Interviewer: How does an antibody hold a patch where charged side chains crowd against greasy ones? That is the problem on this conjugal transfer protein.

The target: MEDKQILLDNISKVHTTEMGIDRIKKNLKLNTNDVVEFCKNKILDKNCNIYKQGKNWYCEIDNIKITINSYSYTIITAHLIK

The starting antibody: VH: QVQLQESGAEVMKPGASVKISCKATGYILLFFTHEWVKQRPGHGLEWIGEIRPFTGTTYYNEKFKGKATFTADTSSNTAYMQLSSLTSEDSAVYYCARGSRQGLYWGQGTTLTVSS VL: DIELTQSPATLSVTPGDSVSLSCRASQSVENLLHWYQQKSHESPRLLIKYATRLESGIPSRFSGSGSGTDFTLSINSVETEDFGMYFCQQNYGDPETFGGGTKLEIK

A model of the two together, with the target as the first chain:
Amino acid sequence: MEDKQILLDNISKVHTTEMGIDRIKKNLKLNTNDVVEFCKNKILDKNCNIYKQGKNWYCEIDNIKITINSYSYTIITAHLIK
Amino acid sequence: QVQLQESGAEVMKPGASVKISCKATGYILLFFTHEWVKQRPGHGLEWIGEIRPFTGTTYYNEKFKGKATFTADTSSNTAYMQLSSLTSEDSAVYYCARGSRQGLYWGQGTTLTVSS
Amino acid sequence: DIELTQSPATLSVTPGDSVSLSCRASQSVENLLHWYQQKSHESPRLLIKYATRLESGIPSRFSGSGSGTDFTLSINSVETEDFGMYFCQQNYGDPETFGGGTKLEIK
Repeated sequence: MEDKQILLDNISKVHTTEMGIDRIKKNLKLNTNDVVEFCKNKILDKNCNIYKQGKNWYCEIDNIKITINSYSYTIITAHLIK
Repeated sequence: QVQLQESGAEVMKPGASVKISCKATGYILLFFTHEWVKQRPGHGLEWIGEIRPFTGTTYYNEKFKGKATFTADTSSNTAYMQLSSLTSEDSAVYYCARGSRQGLYWGQGTTLTVSS
Repeated sequence: DIELTQSPATLSVTPGDSVSLSCRASQSVENLLHWYQQKSHESPRLLIKYATRLESGIPSRFSGSGSGTDFTLSINSVETEDFGMYFCQQNYGDPETFGGGTKLEIK
């Protein structure tokens, strides 16, 4: 579908804030500051389910849910959904 | 530089088991799905399955269920495939690969020869 | 399983010729079709991703087209380093599958 292809085609625009880096690192229990690269590569995984709801894309893979604002490509949060 | 280093060639007897390693350098194993592929002359390339190291979740091609077992060790940045109950049909080159929607990035391959 | 049929099986050409290699899927794989080159005694190398997108570092004489079920790899002005095997691969469905390959050889 066209919506997920828009995110995939614009993956290079995906970013987050300094506070976003710290939040995502903590939420996903990562031991690296490369959290944007982690999220980009999870979104690019063939197993990632991508859908748009309201103003956000939601990307689900590996019990992770990544939330991205569709206008700014900002990762709002990422967390474990267990 | 991104690289997948597989363990060296193996010569095994029928009925044995073998464990092939795939060490990732230049990237973090945890970030990606890792896939395994079998290549034999006359049989082409066959997808064996994949592992997602972040959760340890595995998926196997039905043809290889019971034959192949995947594991991953994030602390050593290495993925593994074990092949059990070897027969001559298991003689092949085995590749590990880093997977994505955008295709595969391949290791150098491991040649397995099963002979009595 | 989604079957990928490549044709021709062998393509004999002179350097400088332009060629097209076909990959046909038994059902739609959308754009999740990728092309690889494999030279003798080497692992496959990714050439084209998403059916049409040239991988970084691959010469621009390579191009891909198609979507759904019919896909083409084109090589404009074949060079001597291009001889070898070419495979298509789909990762739309499980299991992932590969075409049988096209051998590009010198005439």

Designer: It has to pair charges and cover nonpolar surface together. Every structure and binding effect here is computed, not measured. Numbering is sequential along each chain; antibody residues carry VH or VL, and the rest are the target's.

Interviewer: VH T33 hydrogen-bonds to D45 through backbone and side chain. Would VH T33A hurt the grip?

Designer: Yes, it is predicted to weaken binding. Alanine only grazes D45, and VH E50 loses its bond to N47. A new salt bridge from VH R52 to D45 apparently doesn't compensate.

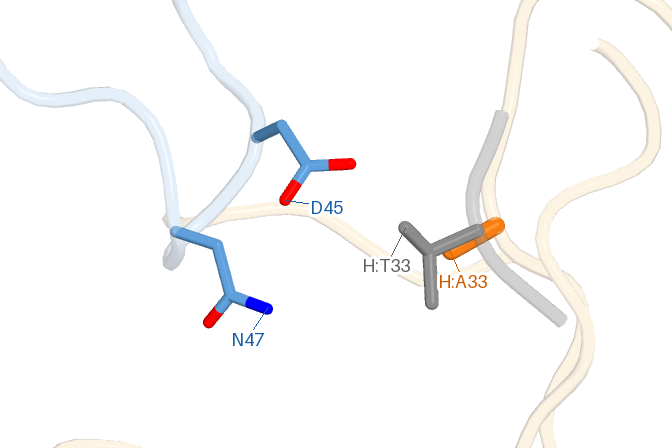
VH T33A near D45 and N47, with the old side chain gray, the new one orange and target residues blue. These views use one predicted model apiece and draw its polar contacts as dashes; only those that persist from model to model count as bonds in the text.

Interviewer: VH S100 brushes L44 and K46. With VH S100T, is binding up, down or flat?

Designer: Down, by prediction. Those light contacts persist, but VH L30 loses its backbone bond to K42. Perhaps the extra methyl shifts the loops.

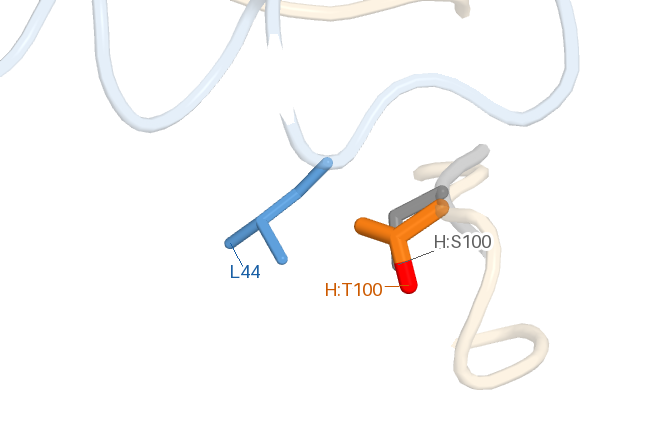
VH S100T beside L44.

Interviewer: VH R101 lies against L8 and L44 through K46, near K4, and hydrogen-bonds to the backbone of I43, L44, D45 and C48. Is VH R101V less sticky?

Designer: Yes, far less in the prediction, with no reliable bound structure. Valine presumably lacks the reach and donors to satisfy that backbone.

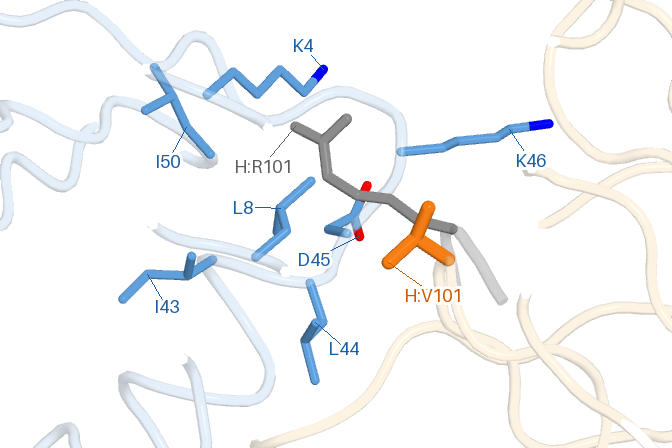
VH R101V among L8, I43, L44, D45 and K46.

Interviewer: VH I28 has no lasting contact, while VH E50 pairs with K46 and bonds to N47. Would VH I28T/E50T hurt?

Designer: Yes, predicted binding falls sharply, and no placement is convincing. Losing the charge opposite K46 is a plausible cause, but neither mutation is isolated.

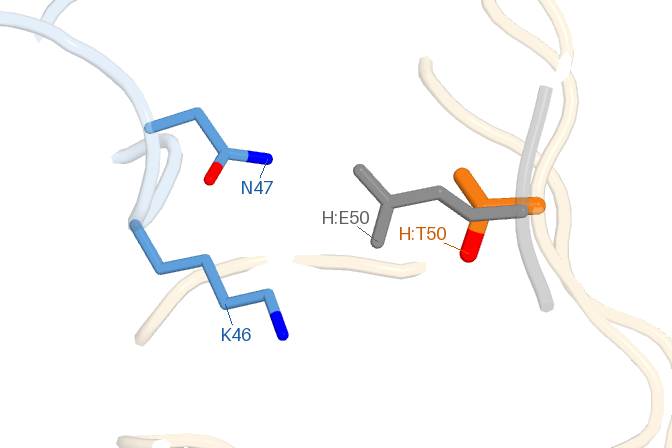
VH E50T near K46 and N47.

Interviewer: VH L30 rests on F38 and makes that backbone bond to K42; VL N91 skims K46. Up, down or flat for VH L30K with VL N91G?

Designer: Far down, computationally, with no dependable pose. Lysine might repel K42, or glycine might loosen its loop.

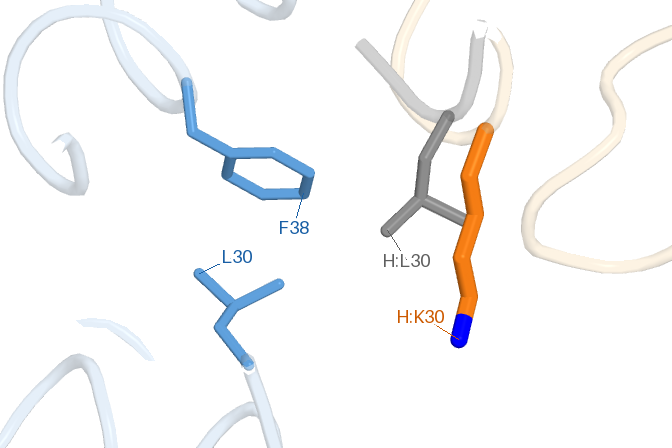
VH L30K, laid onto the parent's pose, near the target's L30 and F38.

Interviewer: Take that same leucine on F38. Does VH L30D make the antibody less sticky?

Designer: No, it is predicted to be much stickier, and becomes the parent. Aspartate gives up F38 but keeps the K42 backbone bond. VH I28 now reaches T32, VH R52 reaches I61, and VH F54 meets the target's L30. An acid may suit the neighborhood of K42, though no salt bridge appears.

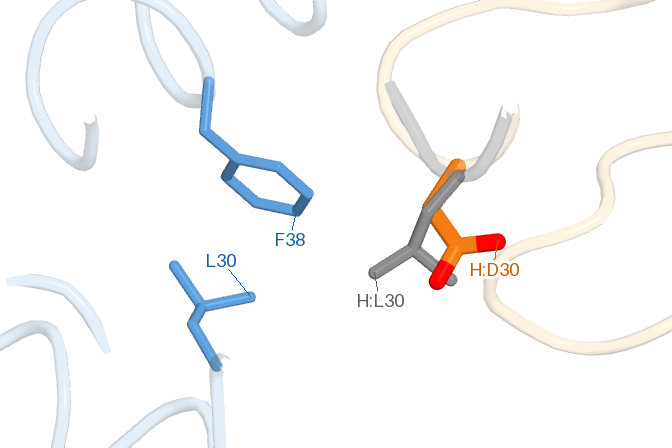
VH L30D near the target's L30 and F38.

Interviewer: VH F32 leans on N41. Would VH F32A loosen the hold?

Designer: Yes, expected binding is much weaker. Alanine just grazes K42, while VH F31 and VH R98 pick up N41. The ring may brace its loop as well as cover the target.

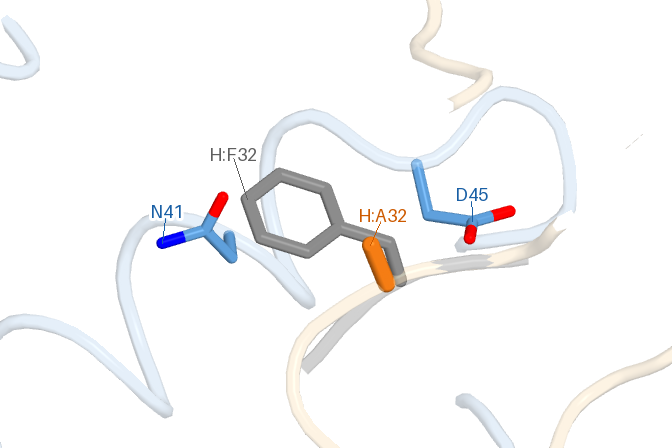
VH F32A near N41 and D45.

Interviewer: VH F31 covers T32, D34, E37 and F38, and VH R101 holds the backbone around L44. Which way does VH F31M/R101K go?

Designer: Down, as modelled. Methionine trades T32 and D34 for N41. Lysine keeps the L44 and C48 bonds but loses those to I43 and D45, probably because one amine cannot span what arginine does. Either mutation could be responsible.

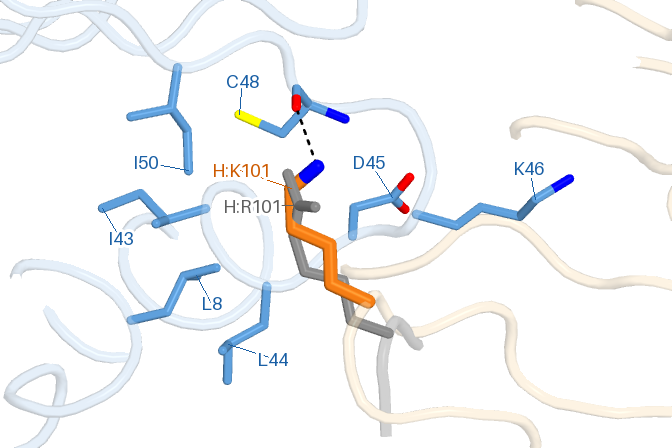
VH R101K among L8, I43, L44, D45 and C48.

Interviewer: Besides that arginine's backbone bonds, there is a salt bridge from VL R53 to D9. Is VH R101F with VL R53T less sticky?

Designer: Yes, much less by prediction, and no trustworthy complex forms. Phenylalanine's ring donates no hydrogen bonds and threonine has no charge for D9, so both may contribute.

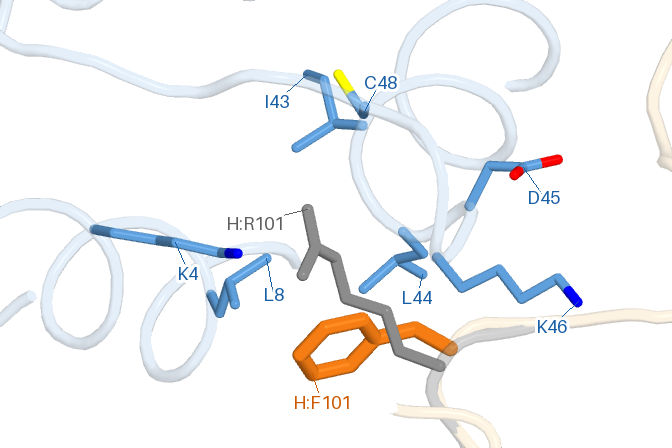
VH R101F near L8, I43, L44, D45 and C48.

Interviewer: Back to VH F31, spread over T32, D34, E37 and F38. Would VH F31L hurt?

Designer: Yes, severely in the calculation, leaving the pose uncertain. Leucine is still greasy, so the broad, flat ring seems to be what matters.

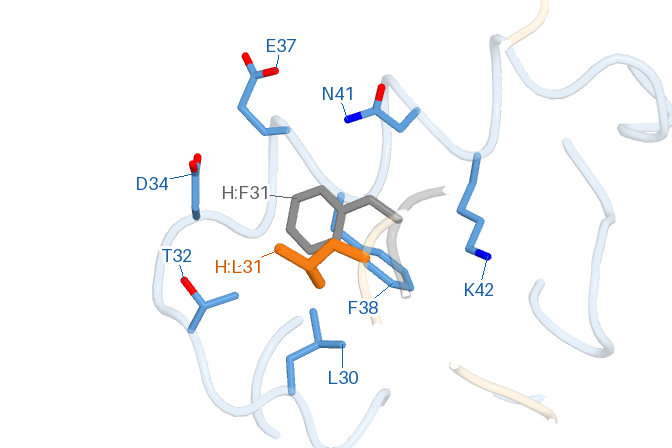
VH F31L near T32, D34, E37 and F38.

Interviewer: VH F54 nestles against the target's L30, F38, D62, I64 and L80. VH F54Y: up, down or flat?

Designer: Up, in the prediction, so this is the new parent. Tyrosine keeps F38, D62 and I64 and hydrogen-bonds to the backbone of L28. Its hydroxyl likely finds a polar partner at the edge of a greasy patch.

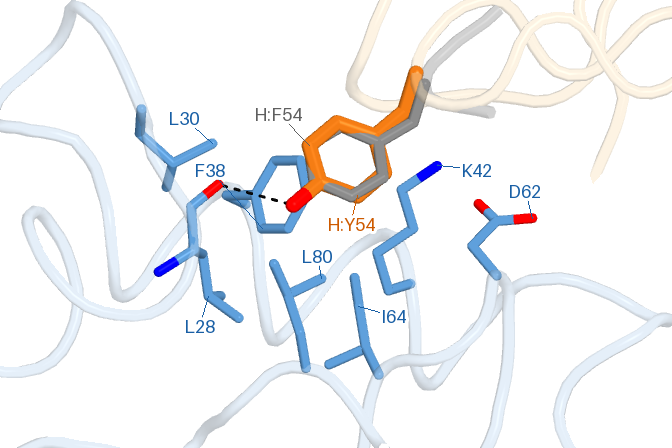
VH F54Y among L28, F38, D62, I64 and L80.

Interviewer: That tyrosine and VH F31 both touch F38. Does VH F31M/Y54M reduce stickiness?

Designer: Yes, the predicted loss is large. VH M31 retains only F38, and VH M54 keeps its packing but loses the L28 bond. Flexible chains seem poor substitutes for these rings, though their shares can't be separated.

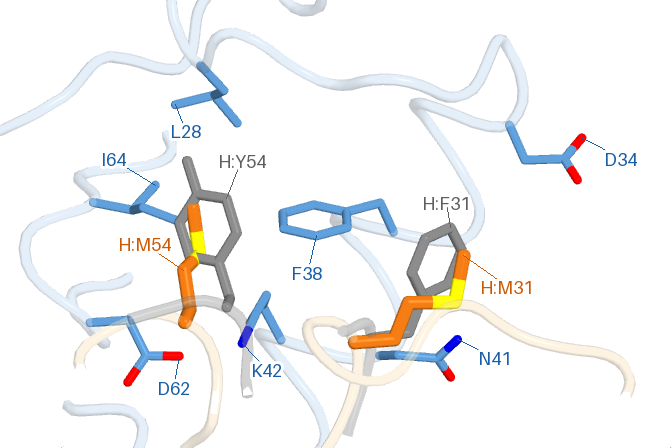
VH F31M/Y54M near L28, D34, F38, D62 and I64.

Interviewer: VH F32 sits on N41 and VH T55 on D62. Would VH F32N/T55K weaken the grip?

Designer: Yes, greatly, as computed. Both contacts survive, but lysine forms no salt bridge with D62, and VH D30 loses its K42 bond. VH E50 ends up near D45 and VH R52 near K42, so repulsion may contribute.

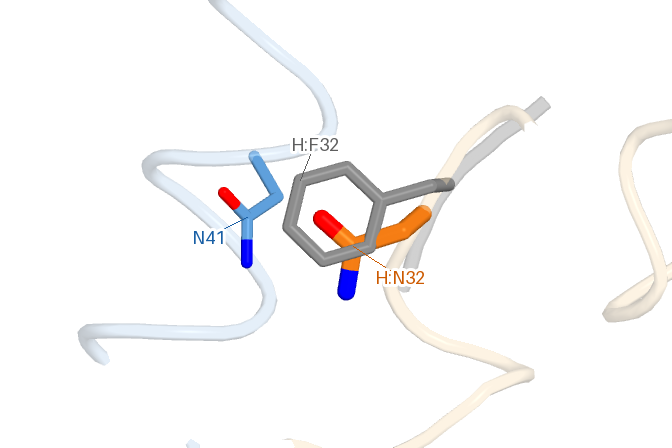
VH F32N beside N41.

Interviewer: VH S100 still brushes L44 and K46. Up, down or flat for VH S100T on this parent?

Designer: Predicted down again. The contacts are unchanged and don't explain why.

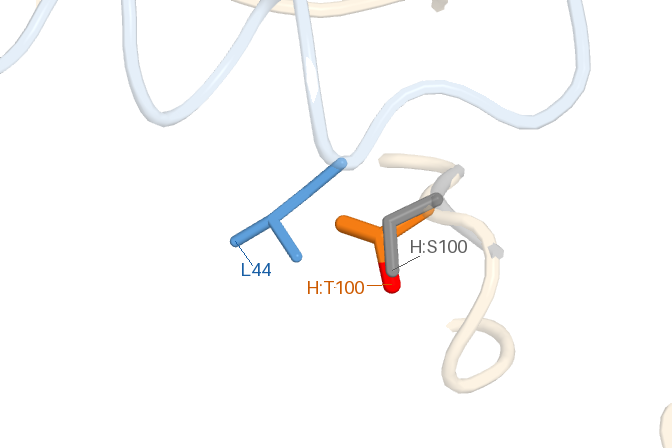
VH S100T next to L44.

Interviewer: With VH T55 against D62 and VH R101 bonded around L44, is VH T55N/R101Y less sticky?

Designer: Yes, predicted binding drops steeply, without a credible pose. Tyrosine probably cannot reproduce arginine's several bonds, though the asparagine may also cost something.

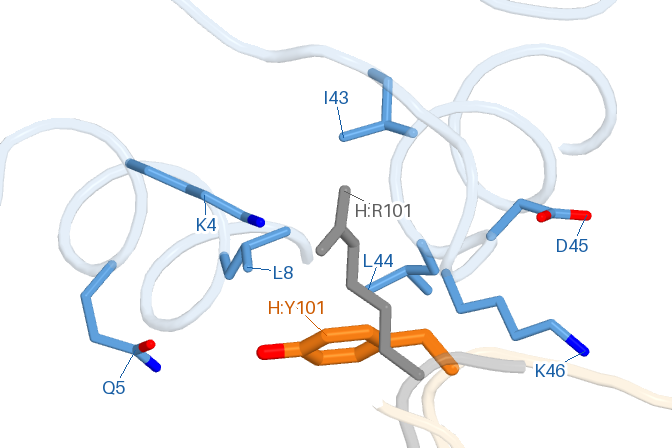
VH R101Y near L8, I43, L44, D45 and K46.

Interviewer: VH T33 bonds to D45, and VH Q102 skims L44. Would VH T33A/Q102E hurt?

Designer: No, it is predicted to improve binding, and is kept. Both new residues make only glancing contact. VH R52 switches its salt bridge from D62 to D45, VH T55 hydrogen-bonds to D62, and VH E50 lets go of N47. Alanine alone hurt the starting antibody, so the glutamate or the intervening mutations may make the difference.

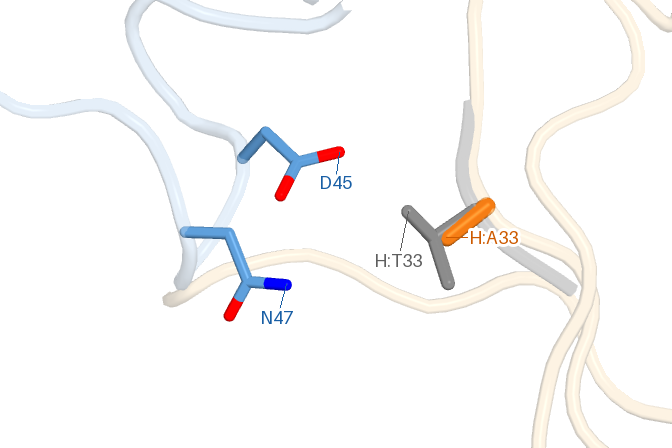
VH T33A beside D45 and N47.

Interviewer: Which design comes out best?

Designer: VH L30D/T33A/F54Y/Q102E, with VL unchanged. It has a confidently modelled interface and far stronger predicted binding than the start.

Its sequence: VH: QVQLQESGAEVMKPGASVKISCKATGYILDFFAHEWVKQRPGHGLEWIGEIRPYTGTTYYNEKFKGKATFTADTSSNTAYMQLSSLTSEDSAVYYCARGSREGLYWGQGTTLTVSS VL: DIELTQSPATLSVTPGDSVSLSCRASQSVENLLHWYQQKSHESPRLLIKYATRLESGIPSRFSGSGSGTDFTLSINSVETEDFGMYFCQQNYGDPETFGGGTKLEIK

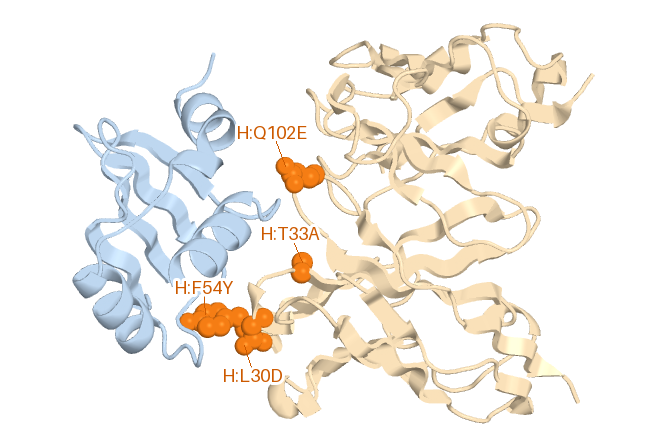
The final complex, target pale blue and antibody pale orange, with side chains that differ from the start as orange spheres.

Interviewer: So what does this target want?

Designer: The predictions favor arginine at VH 101, donating hydrogen bonds to the backbone around L44 to C48. They favor rings along the helix bearing F38 and N41: phenylalanine at VH 31 and 32, and tyrosine at VH 54, which also reaches the L28 backbone. Aspartate suits VH 30, near K42.

In the best model, VH E50, VL D94 and VL E96 surround K46 with acids, VH R52 pairs with D45, and VH T55 bonds to D62. Alanine at VH 33 is supported only alongside glutamate at VH 102.

The predictions argue against replacing VH R101, trading the rings for nonaromatic side chains, or putting threonine at VH 100. Lysine at VH 30 or 55 and removal of the VH E50 charge also look risky, though each appears only in a double mutant.